The surface that the binder covers on bacterial pyruvate kinase runs from an acidic helical stretch, across strands carrying an arginine and a glutamate, to loops with basic and nonpolar side chains. The binder is a 63-residue miniprotein with two helices. Nothing here is tested experimentally: all structures and effects on binding are a model's predictions.

Target sequence: MNFWHMQMHRTGEMELSENIDWILEHKKIIGLGQWEEGKEQINRFINEIQVNDIVALKRGGELIALVQVTGGAYKVTDDANPDTDWIVNRRPIRVLDWAIEPKTLKDVRGTLKRCKSDDVETTQTIKQWYEAVVKSFAKRRVDLTV

Starting binder: QNYTREELEARIAELKAEFRAIGKQIKPLYENGGDDDELFRLWKAFNVAAREKQAARRMLEAL

This is the structural model for those sequences.
Amino acid sequence: MNFWHMQMHRTGEMELSENIDWILEHKKIIGLGQWEEGKEQINRFINEIQVNDIVALKRGGELIALVQVTGGAYKVTDDANPDTDWIVNRRPIRVLDWAIEPKTLKDVRGTLKRCKSDDVETTQTIKQWYEAVVKSFAKRRVDLTV
Amino acid sequence: QNYTREELEARIAELKAEFRAIGKQIKPLYENGGDDDELFRLWKAFNVAAREKQAARRMLEAL
């Protein structure tokens, strides 16, 4: 299980990220558009993310949601909805948690990054967030059986 | 406060125009390696607008 963080966009069109909350909630997907300069990022999205990987969605440095990848990558080129028609490369997800009090990190660049080192603030924040989510689920299940 | 459908739709349109304007300022900082402090401030303004748009969209859906 790997940890990632990402911004959803297509080359230079960062305004496309304005609607990611709605996309996560209503479509239950994450994805990237298609652009020449993003080939490496798109390839990592398609081929390096695994089922059950944990992804933190960001808009700039602001954390939006923590999600779990539930399926393989696929392409959609016939979406008629202008809110989502740019999202060619997709993966299905489930939302594990929403950022209630969004932490704004200084890491405001990049499209898709794997969390490699626990010495990095972004990695620590995401992994601690996931640990809190796991503890919350375990507590609720214990409370339900009592 | 009770907002009409027309008021909410107008507010969403204003915020979409704001996203485009901020996006035009962000794009060269990504492409040309600009000032990270400026990029941080622009993203903060973008996120304020995005949250306001989300709130307006939820109100519109509740009408």

Initially, binder Ile26 and Trp43 rest on target Met14, while binder Tyr30, Asp36, Leu39 and Phe40 meet the target loop containing Val108 and Arg109. Further along the second helix, binder Phe46, Lys53 and Arg57 face the target's acidic stretch. Each candidate is made from, and compared with, the working design, meaning the best so far.

The first candidate carries Leu63→Gln, and predicted affinity increases. Neither residue makes a lasting target contact from the binder's C-terminus, so the interface does not explain the gain. The mutation is kept.

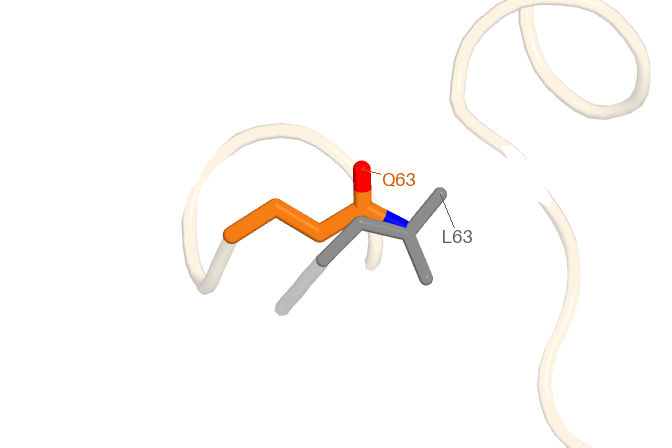
Leu63→Gln, with the old side chain gray and the new one orange; target residues, blue in other close-ups, are too distant to appear. Throughout, dashed lines are the polar contacts of just the one model drawn; the text goes by what most predictions agree on, which may be fewer bonds.

With Lys27→Asn + Leu29→Phe + Phe40→Pro, the modelled interaction gets much weaker. Asn27 makes new hydrogen bonds, but position 29 loses its backbone bond to target Arg109, and Pro40 gives up packing on target Thr104, Lys106 and Val108. The salt bridge from binder Asp36 to target Arg109 also disappears. Proline may distort the second helix, although its effect is not isolated. All three are discarded.

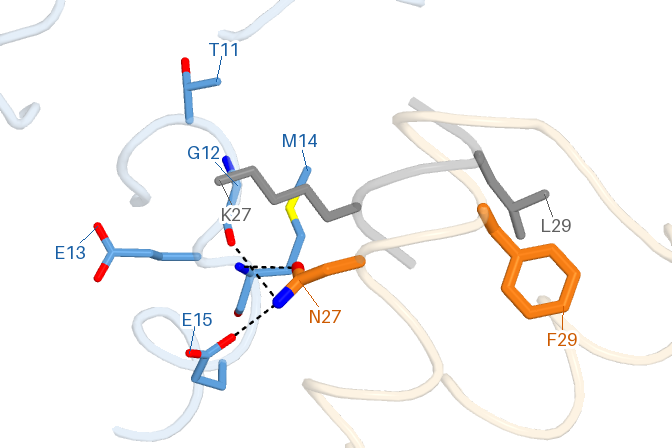
Lys27→Asn and Leu29→Phe, with target Thr11 through Glu15.

Phe19→Tyr is expected to reduce affinity and is not retained. The added hydroxyl lets this first-helix residue hydrogen-bond to target Glu18, but binder Phe46 and Lys53 stop packing against that glutamate. The new bond may not repay the disturbance to its neighbours.

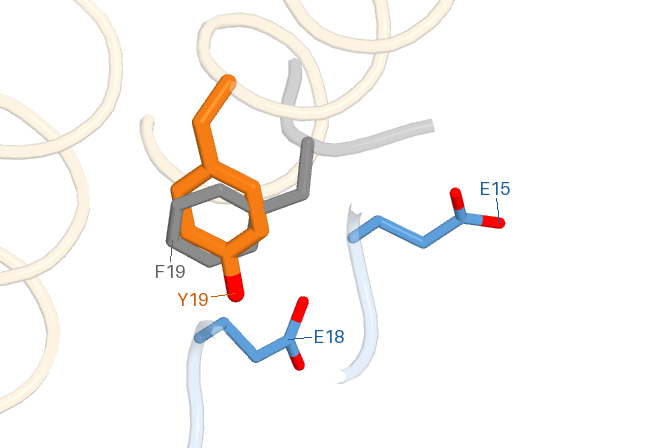
Phe19→Tyr beside target Glu15 and Glu18.

Phe40→Arg strengthens the modelled interaction and enters the working design. The phenyl ring, early in the second helix, lies against target Thr104, Lys106 and Val108. Arginine keeps the Val108 contact and hydrogen-bonds to the Lys106 backbone, while binder Asp36 also comes to pack on Val108. A long chain with a donor at its tip plausibly suits a loop offering both nonpolar surface and backbone carbonyls.

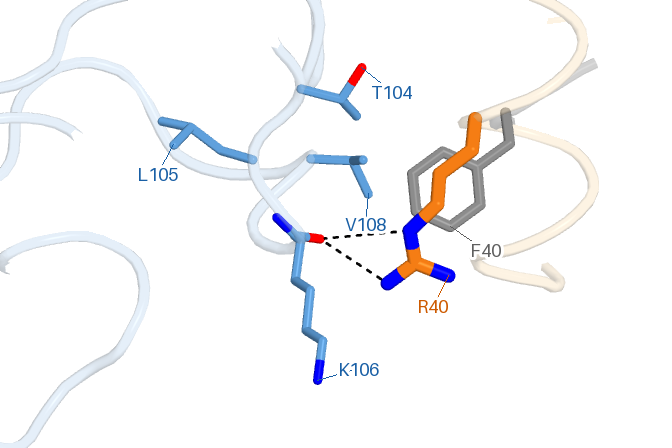
Phe40→Arg with target Thr104, Leu105, Lys106 and Val108.

For Arg58→Tyr, predicted affinity decreases sharply. Late in the second helix, arginine forms a salt bridge with target Glu25. Tyrosine substitutes a neutral hydrogen bond and packing on target Glu25 and His26, which suggests that charge pairing matters more here than added surface. Arg58 stays.

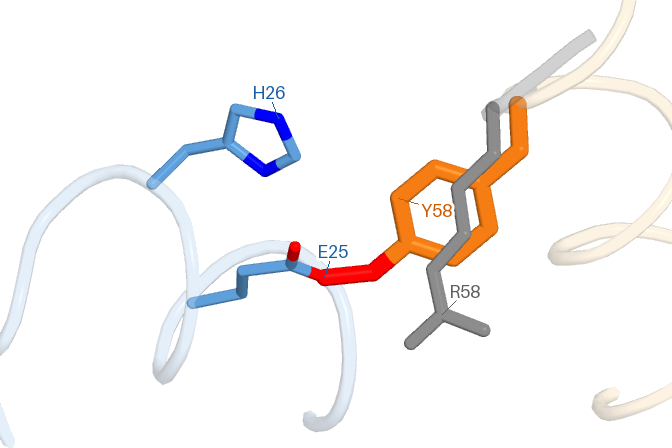
Arg58→Tyr near target Glu25 and His26.

Phe19→Leu leaves predicted affinity about the same. Leucine lies against target Glu18 as phenylalanine does, so the aromatic ring appears dispensable. The working design is unchanged.

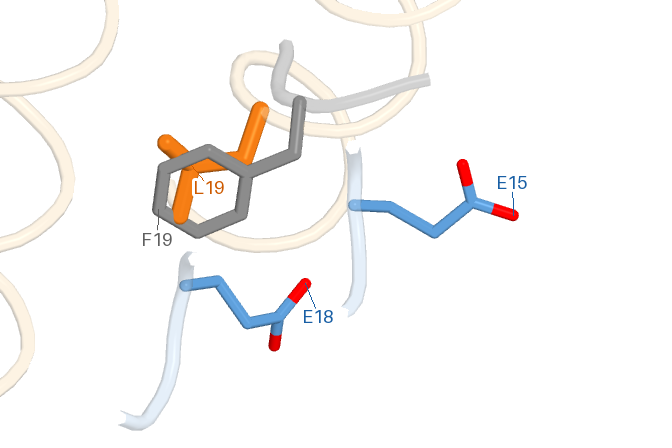
Phe19→Leu with target Glu15 and Glu18.

The Tyr30→Gln candidate is less likely to bind, by the model. From the first helix, tyrosine packs against target Met14 and Arg109 and hydrogen-bonds to the Val108 backbone, whereas glutamine only grazes that loop. Binder Gly34 also loses its backbone bond to target Arg109. The ring probably both fills space and positions the hydroxyl, and Tyr30 is retained.

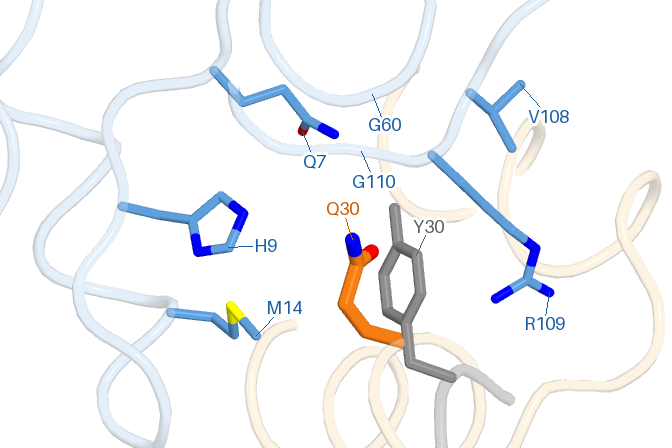
Tyr30→Gln among target residues including His9, Met14, Val108 and Arg109.

Asp37→Glu makes no appreciable difference to the modelled interaction. Neither acidic side chain engages the target consistently from this second-helix position, and the mutation is not carried forward.

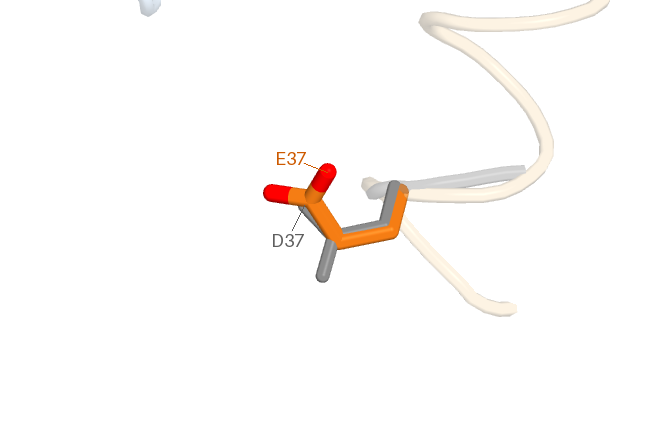
Asp37→Glu, with no target residue near enough to show.

Together, Phe19→Leu + Lys44→Arg + Gln54→Val are expected to enhance affinity, and all three are adopted. Leu19 still touches target Glu18, and Arg44 adds a salt bridge to the existing contact with target Glu62. Val54 stays against target Asp21 but gives up glutamine's contacts with target Trp22 and Glu25. Since Leu19 alone is neutral, the other two are likelier sources of the gain, but their contributions cannot be separated.

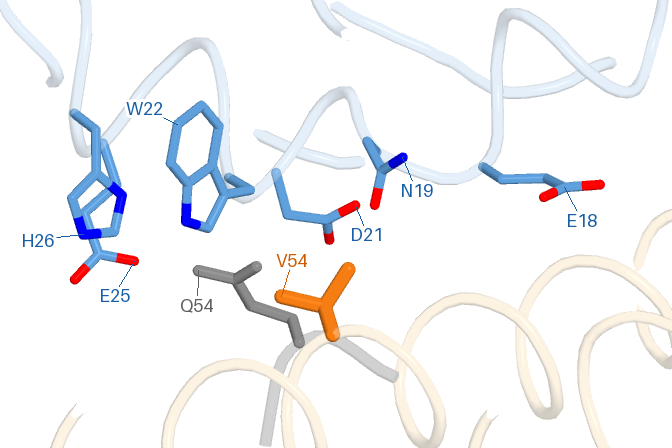
Gln54→Val facing target residues including Asp21, Trp22 and Glu25.

Predicted affinity decreases greatly with Leu29→Arg + Arg44→Ala + Phe46→Leu. Arg29 makes a backbone hydrogen bond to target Arg109, but Ala44 no longer reaches target Glu62. Leu46 keeps target Met14 and Arg59 while losing Glu18. Either shortened side chain could contribute to the loss, and the set is rejected.

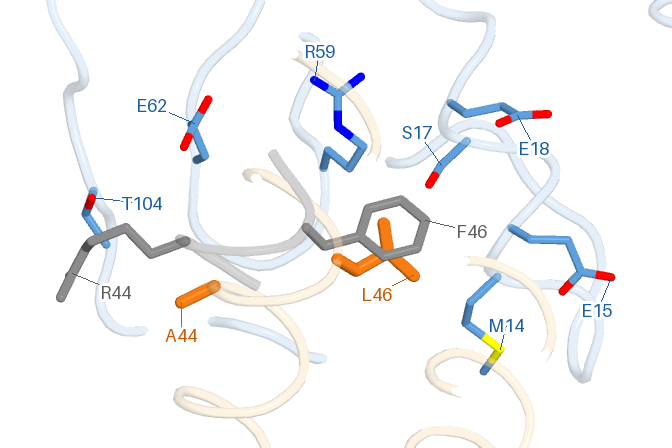
Phe46→Leu and Arg44→Ala, with target residues including Met14, Glu18, Arg59 and Glu62.

Leu19→Met + Arg44→Lys + Phe46→Gln makes the modelled interaction far weaker and is set aside. Met19 preserves the contact with target Glu18, and Lys44 the salt bridge with target Glu62. Gln46, however, exchanges packing on target Met14, Glu18 and Arg59 for a hydrogen bond to target Ser17. Loss of the ring is the likeliest cause, though it is not tested alone here.

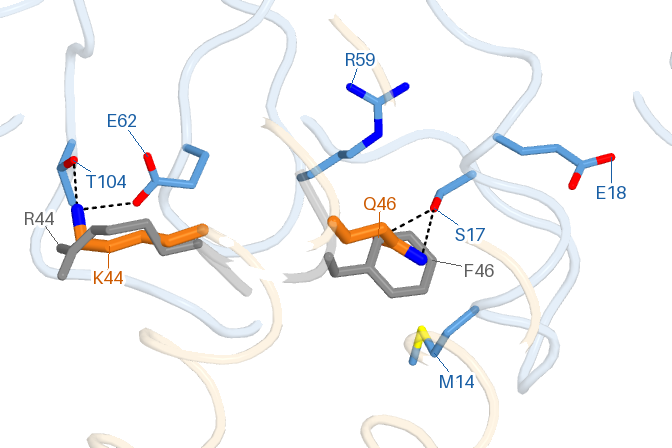
Phe46→Gln and Arg44→Lys, with target residues including Met14, Ser17, Arg59 and Glu62.

With Arg44→Met, predicted affinity decreases. Methionine still lies against target Glu62 but cannot form the salt bridge, and no other contact changes. This points to a role for the positive charge, and Arg44 remains.

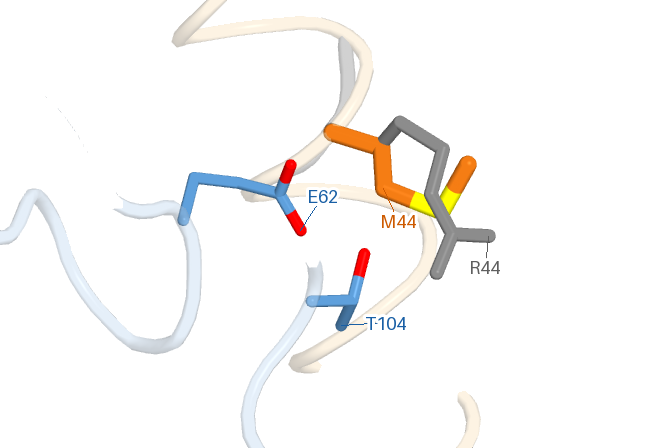
Arg44→Met beside target Glu62 and Thr104.

Arg57→Ile is expected to reduce affinity. Arginine hydrogen-bonds to target Asn19, rests on Trp22 and pairs with Asp83. The short, branched isoleucine only brushes the first two and loses the salt bridge, so both reach and charge seem useful. The working design keeps Arg57.

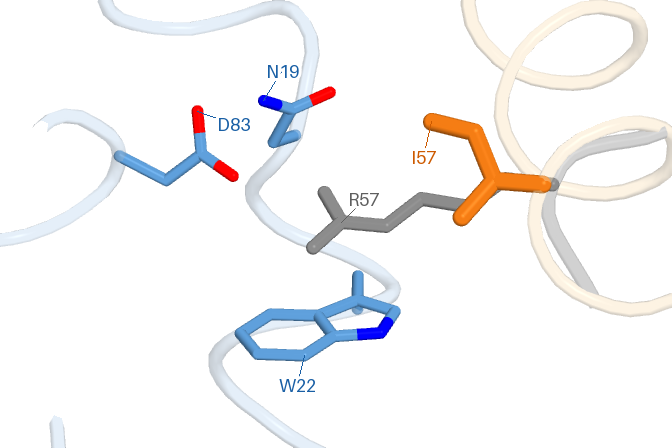
Arg57→Ile with target Asn19, Trp22 and Asp83.

By the model, Phe46→Trp makes binding less likely. The indole keeps target Met14 and Glu18, adds Glu15 and hydrogen-bonds to Ser17, but leaves Arg59. Binder Ala50 and Val54 also lose their contacts with target Arg59 and Asp21, respectively, as though the larger ring shifts the helix. Phe46 stays.

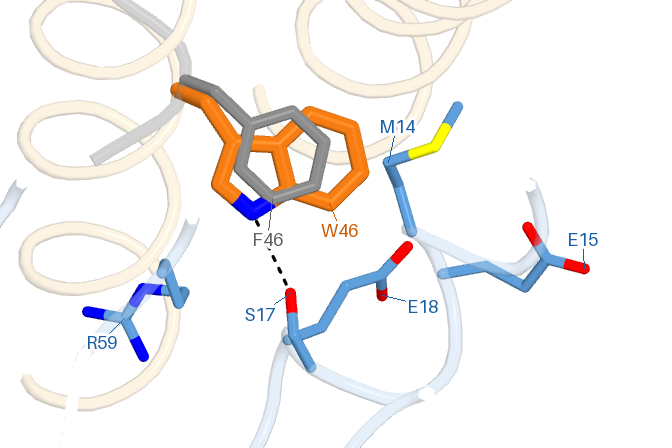
Phe46→Trp among target Met14, Glu15, Ser17, Glu18 and Arg59.

After Leu19→Arg, the modelled interaction gets much weaker. Arg19 gains a salt bridge with target Glu18, but binder Arg51 loses its hydrogen bonds to the backbone of target Ala99 and Ile100 and sits near the like-charged target Arg59. As with tyrosine at this position, a new polar bond seems to come at the expense of contacts elsewhere. Leu19 is kept.

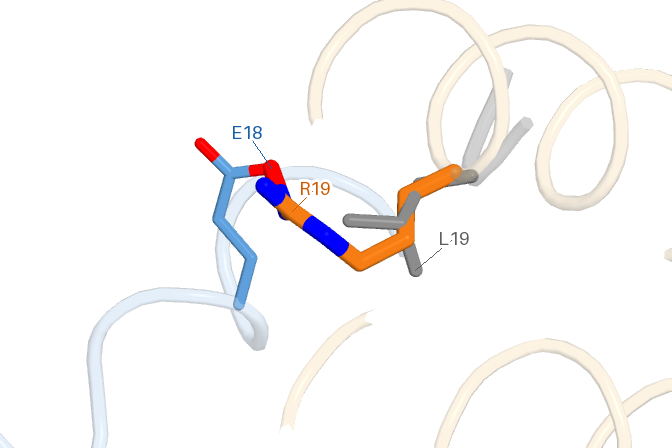
Leu19→Arg next to target Glu18.

The combination Lys16→Leu + Lys27→Arg + Lys53→Gly is expected to reduce affinity greatly. Leu16 settles against target Glu18, but Arg27 loses target Met14, and Gly53 removes a salt bridge to Glu18. Glycine may also loosen the helix. The individual effects are unresolved, and none of the three is adopted.

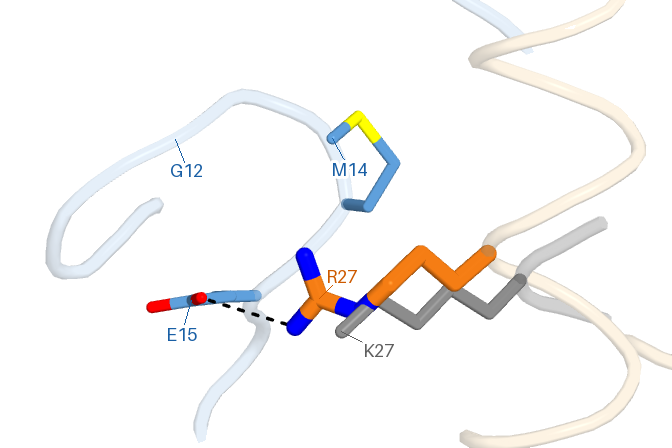
Lys27→Arg with target Gly12, Met14 and Glu15.

For Leu29→Ala + Arg40→Asn + Arg44→Gln, predicted affinity falls steeply. Position 29 has little contact to lose. Asn40, however, no longer bonds to the backbone of target Lys106 and scarcely reaches Val108, while Gln44 loses target Glu62. This agrees with the single mutations favoring arginine at both positions, and the candidate is dropped.

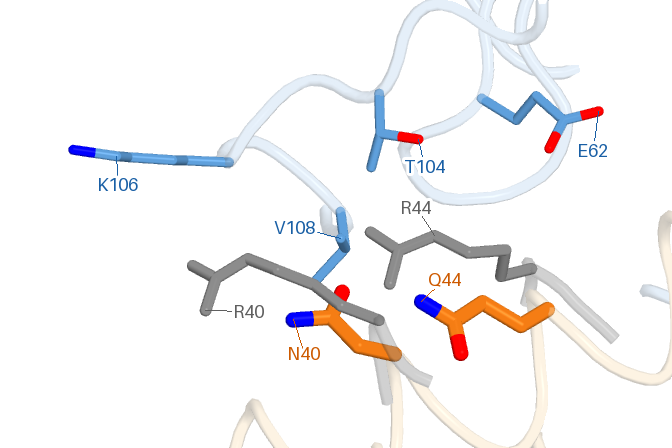
Arg40→Asn and Arg44→Gln, with target Glu62, Thr104, Lys106 and Val108.

The best design overall carries Phe19→Leu + Phe40→Arg + Lys44→Arg + Gln54→Val + Leu63→Gln. Its predicted binding is far better than that of the starting binder, and its interface is modelled with confidence.

Final binder: QNYTREELEARIAELKAELRAIGKQIKPLYENGGDDDELRRLWRAFNVAAREKVAARRMLEAQ

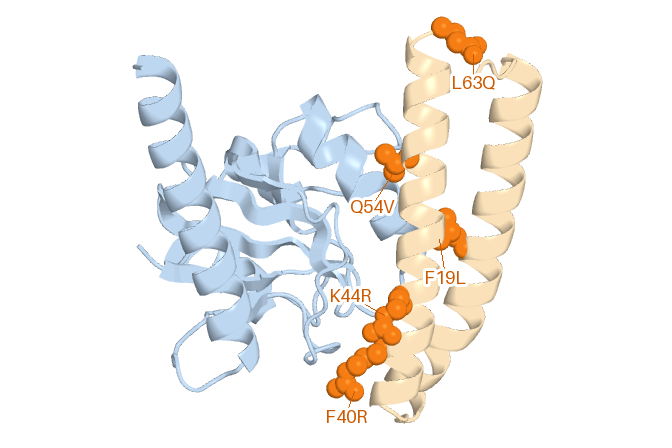
The final complex, with the target pale blue, the binder pale orange and side chains that differ from the start as orange spheres.

Against this target, the predictions favor a nonpolar centre bordered by long, positively charged side chains, mostly on the binder's second helix. At the centre, binder Trp43 and Phe46 both touch target Met14 and Arg59. Trp43 is never varied, but phenylalanine fares better at 46 than tryptophan, and the combinations containing leucine or glutamine there do poorly. The target loop around Val108 suits side chains that both pack and hydrogen-bond to its backbone, as binder Tyr30 and Arg40 do. Binder Arg44, Lys53, Arg57 and Arg58 pair with target Glu62, Glu18, Asp83 and Glu25, respectively, and single mutations support the value of all but Lys53.

The predictions disfavor neutral replacements for these basic residues and, less certainly, proline or glycine within the second helix. Binder position 19 is best left nonpolar, as leucine or phenylalanine: tyrosine and arginine each add a bond to target Glu18, yet both cost contacts elsewhere and lower predicted affinity.